Designing a minibinder against a Clostridioides transposase family protein

This site poses a problem of mixed chemistry. It is built mostly from strands, with aromatic and aliphatic side chains lying among hydroxyl groups and charges, many of them positive. A binder has to cover the greasy parts while compensating the polar groups for any water it displaces.

The target is a Clostridioides transposase family protein, possibly a single domain of it: MYELNLPEFILIDTYIHMNSIIFYVKPKKKPSSCIYCGGILYKHASTKRCAKDINIGNKKVTITINATRFKCPECKSTFTQQFDSIDYRDKVTKRLINHIILEARKKPLEQIAFETGLSITTVKKIVNHQNPF

The starting design is an 89-residue minibinder: GKDITIFLIDVNPETMEKAKELARKLDPEVKKYLDDGFEIEGVGGQIQISFLEVKKEYQEKLKEKFEKALEKFAKENGVSKDNYLIRLD

Co-folded model of the target and the binder:
Amino acid sequence: MYELNLPEFILIDTYIHMNSIIFYVKPKKKPSSCIYCGGILYKHASTKRCAKDINIGNKKVTITINATRFKCPECKSTFTQQFDSIDYRDKVTKRLINHIILEARKKPLEQIAFETGLSITTVKKIVNHQNPF
Amino acid sequence: GKDITIFLIDVNPETMEKAKELARKLDPEVKKYLDDGFEIEGVGGQIQISFLEVKKEYQEKLKEKFEKALEKFAKENGVSKDNYLIRLD
């Protein structure tokens, strides 16, 4: 039994393969208001997002998020729901970012890329950026 | 509506690109059965292809169509049954 332990999400299903795990999740909470005007948001459409997370044993972990784009009628804009535990730009959990930074002190970046399944470019980017936490 | 999501897991970059091309070819053929569109998302060796908001009357038919296309694609590209799956929700 594999556990996700990310409080922003509700686990819907788990797919376990020889070298990989997929956690299929939905958000626990909806966004409360528009960041520009404070107005009420309405569901606009569904969207599927994904992020890499820390490996469990030898299995690479991906989180698939059944997320929502929301519409603010005041601003006439749409927003993809954001999550504090996810770095949306690099498609990784923030805990994986911290894990990679610590691992980079012990291992070549090429080995980290191999173990996580991330590109070497992504790993280098993570190591060279300030930790946003 | 419900979404149909196809997952390819631990596939090489060439196979990943071929899957994206197949999805783009299928999109115009299946667009009339959707209330939304399709998305491609991925990280590492995983790719997800989602067809969003499938009209209620076509959900099972379209899932069966995608299952057959995915099975054919997997045989043609040497993708194990353990390395793909399809979900309707």

All structures and all effects on binding here are computed, not measured. Each variant is made from the best design so far and compared with it.

1. With D36Q, the predicted complex seems about as tightly bound. Binder D36, on the second strand, forms a salt bridge with target R69. Glutamine gives that up, but packs against target A45 and hydrogen bonds to the backbone of target S46, while binder D3 loses its own bond to S46. The exchanges may cancel, and D36 stays.

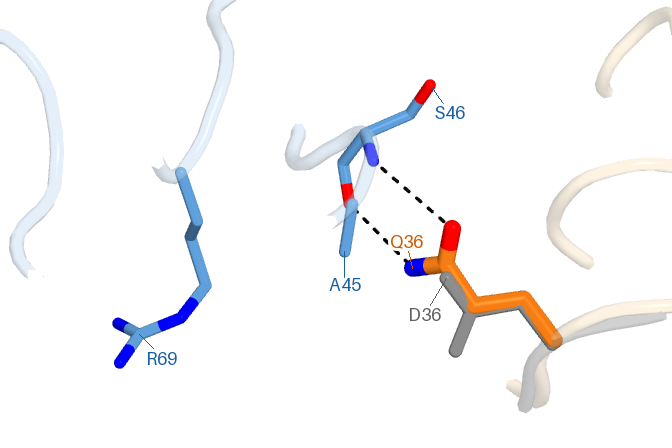
D36Q near target A45, S46 and R69, with the old side chain gray, the new one orange and target residues blue. Each close-up shows one of several predicted models, with close polar atoms joined by dashes; the text counts only contacts that most of the models share.

2. The Q46M variant is predicted to bind about as tightly as the best design so far. Binder Q46, on the third strand, lies against target I22 and T62 and hydrogen bonds to T62. Methionine cannot keep that bond but extends the packing to target C50, which may compensate. The edit is not kept.

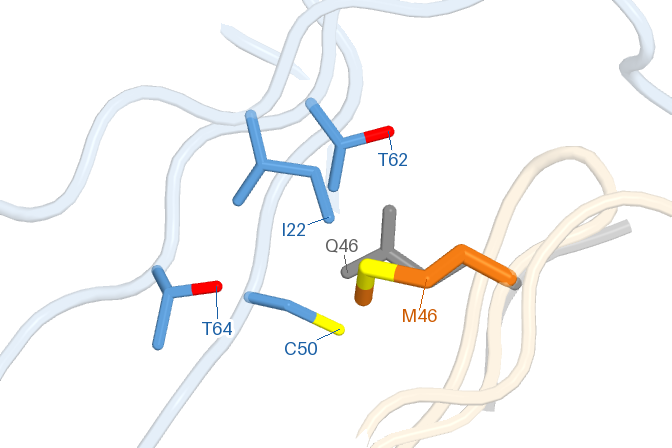
Q46M with target I22, C50, T62 and T64.

3. For E41W, the model expects binding to fall sharply. Binder E41, on the second strand, rests against target R49, C50 and K91 and pairs with the charge of K91. Tryptophan touches only target C50 and T62, and neighboring binder G42 loses its backbone hydrogen bond to K91. A bulky neutral ring is probably a poor substitute for an acid between basic residues.

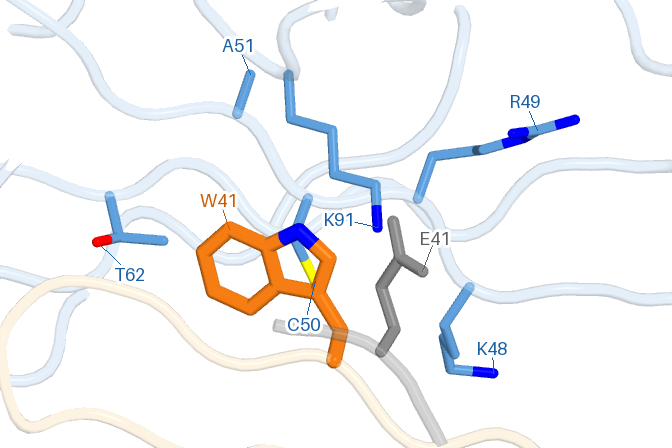
E41W among target R49, C50, T62 and K91.

4. When introduced into this binder, L85F improves predicted binding. On the binder's fourth strand, leucine reaches only target Y15, whereas phenylalanine covers Y15, H17 and I22. The broader ring plausibly fills this aromatic and aliphatic patch better. Binder F7 leaves target I22, and binder Q46 gains a hydrogen bond to target T64. L85F is carried forward.

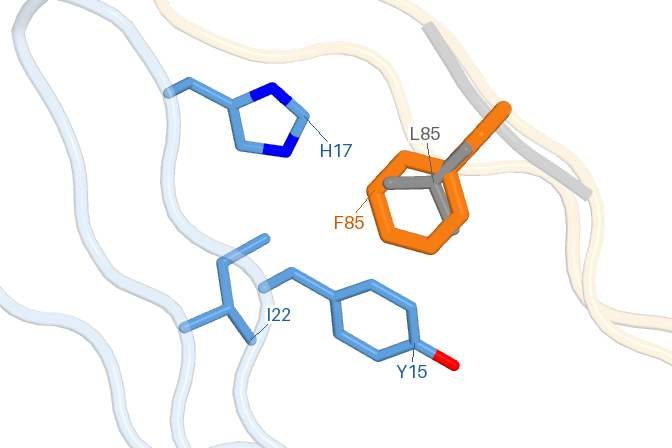
L85F beside target Y15, H17 and I22.

5. In the modelled complex, the F7L variant binds far less favorably than the best design so far. Binder F7, on the first strand, spans target Y24 and T64, while leucine reaches only target I22. Binder Q46 and Q48 also lose contacts at target T64. The ring may both cover this surface and support the side chains around it.

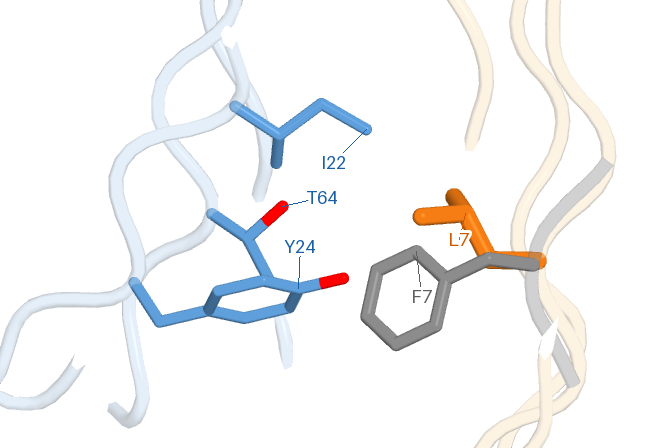
F7L with target I22, Y24 and T64.

6. If F7D is engineered into this binder, the target is predicted to find it a much looser partner. Aspartate hydrogen bonds to target Y24 but loses the ring's packing on Y24 and T64, and binder Q46 and Q48 again shed contacts. A polar bond apparently cannot replace that nonpolar cover, so F7 stays.

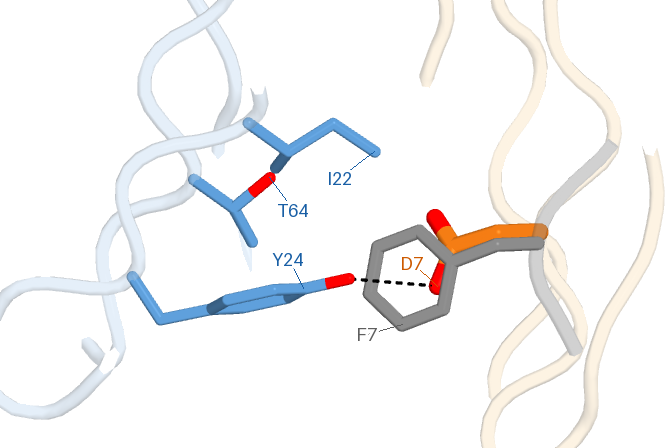
F7D with target I22, Y24 and T64.

7. With G45D, the modelled complex seems more tightly bound. Binder G45 sits in a loop and only grazes target G117. Aspartate forms salt bridges with target K52 and K60, packs against G117 and makes a backbone-to-backbone hydrogen bond with it. Binder D10 also gains a salt bridge to K60. Supplying negative charge to these lysines is the likely benefit, and G45D joins L85F in the best design so far.

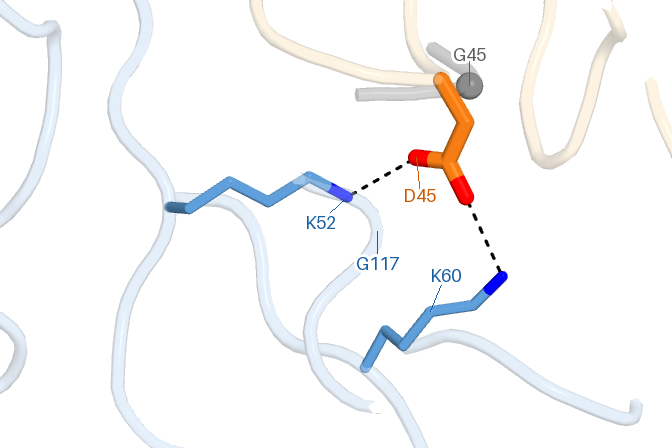
G45D beside target K52, K60 and G117.

8. The R87F variant is expected to bind less tightly than the best design so far. Binder R87, on the fourth strand, makes a salt bridge with target D13, hydrogen bonds to target Y15 and lies against target Y24. Phenylalanine packs on both tyrosines but makes neither polar interaction, which probably costs more than the ring adds. R87 stays.

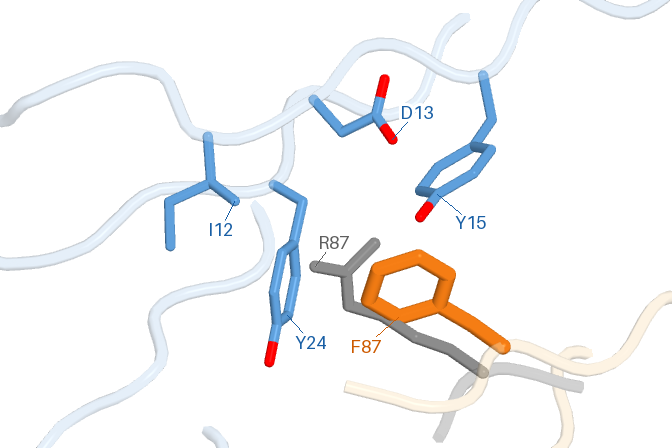
R87F with target D13, Y15 and Y24.

9. For Q46S, the model expects binding to hold about steady. Serine drops the glutamine's packing and hydrogen bond at target T62 and bonds to target K52 instead, while binder E41 gains a salt bridge with target R49. The T62 contact appears replaceable, but with no clear gain Q46 remains.

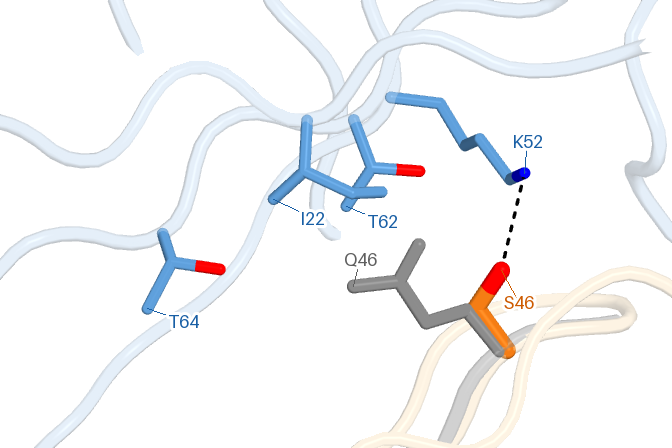
Q46S with target I22, K52, T62 and T64.

10. Introduced into the binder that now carries L85F/G45D, F7L impairs predicted binding. Leucine packs against target I22 and T62 instead of Y24 and T64, and binder I9 loses its hold on target H17 and I22. The penalty is smaller than before, but leucine again seems unable to do the ring's job.

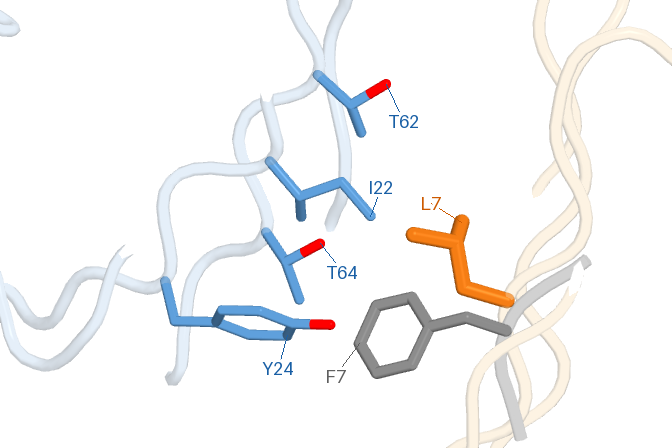
F7L with target I22, Y24, T62 and T64.

11. In the modelled complex, the Q46Y variant binds about as favorably as the best design so far. Tyrosine trades the hydrogen bond to target T62 for wider packing across target I22, C50 and T62, while binder Q48 loses its packing on target C50 and T64. The ring may simply take over surface from its neighbor, and it is not kept.

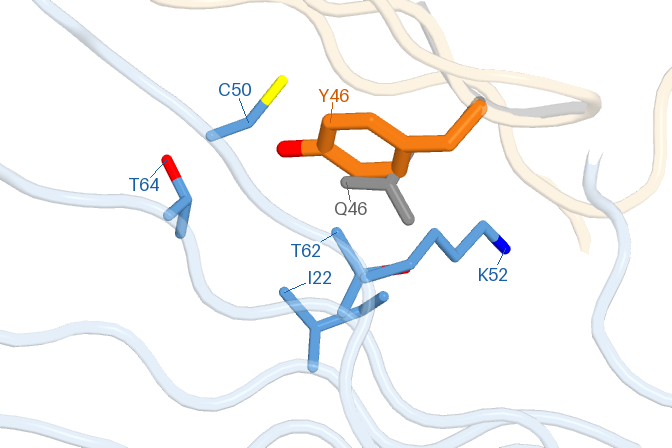
Q46Y with target I22, C50, T62 and T64.

12. If V43L is engineered into this binder, the target should find it a looser partner, by the model's estimate. On the binder's second strand, both side chains touch target C50, A51, K52 and K91, so their own contacts do not explain the result. Binder E41, however, loses its packing on K91 and its hydrogen bond to the C50 backbone. The longer leucine may crowd this spot, and V43 stays.

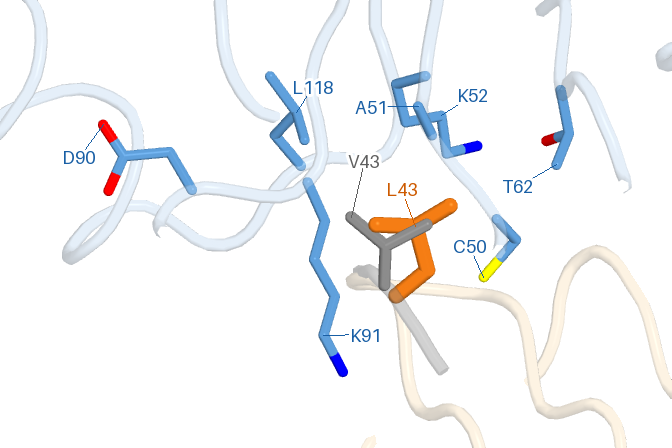
V43L among target C50, A51, K52 and K91.

13. With L52Q, the predicted complex seems about as tightly bound. Binder L52, on the third strand, hardly reaches target S46. Glutamine hydrogen bonds to that residue's backbone, while binder D3 loses its packing on target K48. A bond at the rim probably gains little over one to water, and the edit is set aside.

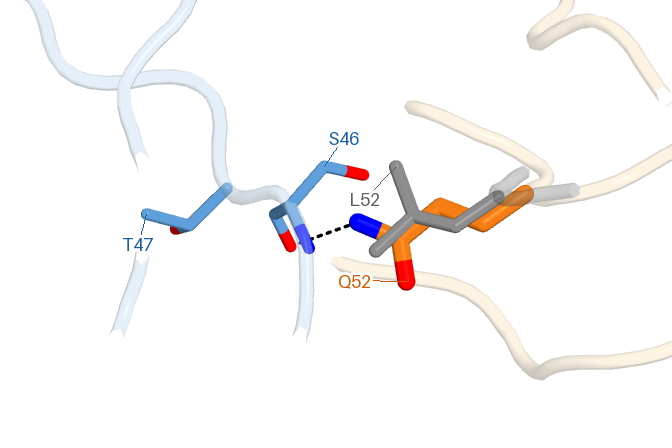
L52Q near target S46 and T47.

14. The R87Q variant is predicted to bind less tightly than the best design so far. Glutamine keeps the hydrogen bond to target Y15 and packs against target Y15 and Y24, but has no charge to offer target D13. This points to the salt bridge, although both replacements of R87 also cost binder F7 its contact with Y24 and binder I9 its contact with target I22.

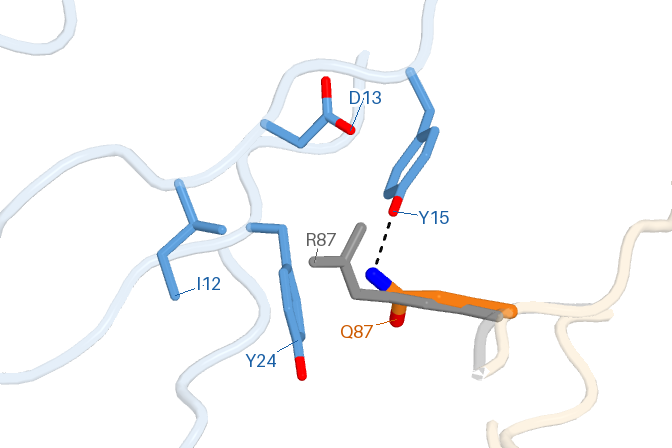
R87Q with target D13, Y15 and Y24.

15. For D10Q, the model expects binding to fall. Binder D10, in a loop, hydrogen bonds to target S20 and pairs with target K60. Glutamine keeps the S20 bond and adds packing and a hydrogen bond to the backbone at target N19, but loses the salt bridge. Charge seems to matter more here than extra neutral contacts, so D10 stays.

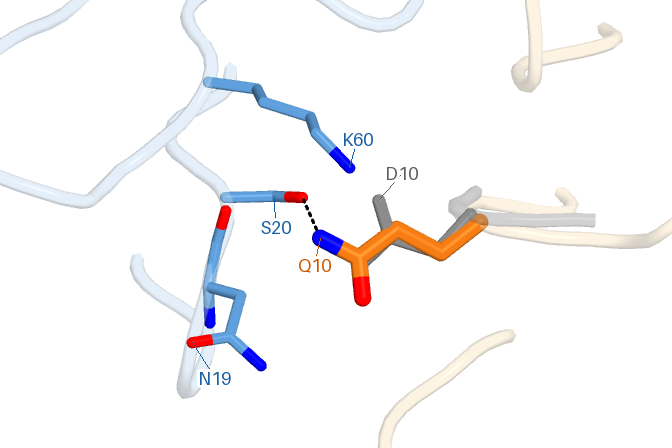
D10Q with target N19, S20 and K60.

16. When introduced into this binder, Q48K impairs predicted binding. Binder Q48, on the third strand, packs against target C50 and T64 and hydrogen bonds to T64. Lysine still touches T64 but loses the bond and the C50 contact, and it lies against the target's own K48. Like charges in such proximity may add to the cost, and the edit is dropped.

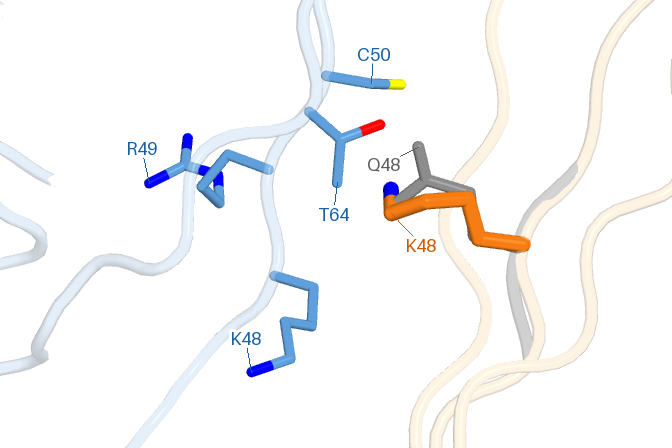
Q48K with target K48, R49, C50 and T64.

17. In the modelled complex, the D36M variant binds about as favorably as the best design so far. In that design, binder D36 only brushes target A45 and R69, and methionine merely brushes A45. There seems to be little to lose or gain, and D36 remains.

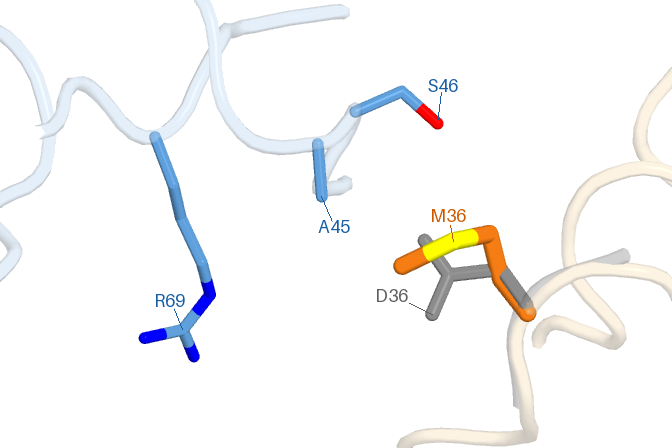
D36M near target A45, S46 and R69.

The best design overall is L85F/G45D, which is predicted to bind more tightly than the start and has a confidently modelled interface: GKDITIFLIDVNPETMEKAKELARKLDPEVKKYLDDGFEIEGVGDQIQISFLEVKKEYQEKLKEKFEKALEKFAKENGVSKDNYFIRLD

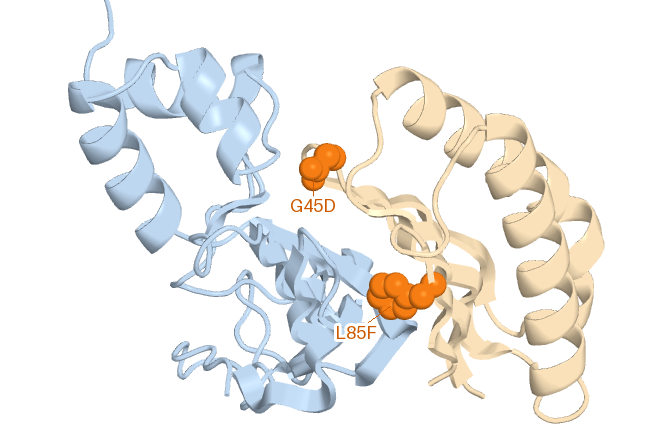
The final complex, with the target pale blue, the binder pale orange and the side chains changed by L85F/G45D as orange spheres.

The predictions favor a binder that puts aromatic rings on the target's nonpolar patches: F7 over target Y24 and T64, and F85 over target Y15, H17 and I22. Around these, they favor complementary charges, with binder D45 at target K52 and K60, binder D10 at K60, binder E41 at target K91 and binder R87 at target D13. Binder position 43 does better with compact valine than with leucine, and position 48 with a glutamine that hydrogen bonds to target T64 than with lysine.

Binder positions 36, 46 and 52 tolerate the replacements tried without a clear predicted gain. The changes to avoid are giving up the ring at binder position 7, putting a bulky neutral ring at 41, trading the charges at 10 or 87 for neutral contacts, and bringing another positive charge to the target's basic stretch around K48.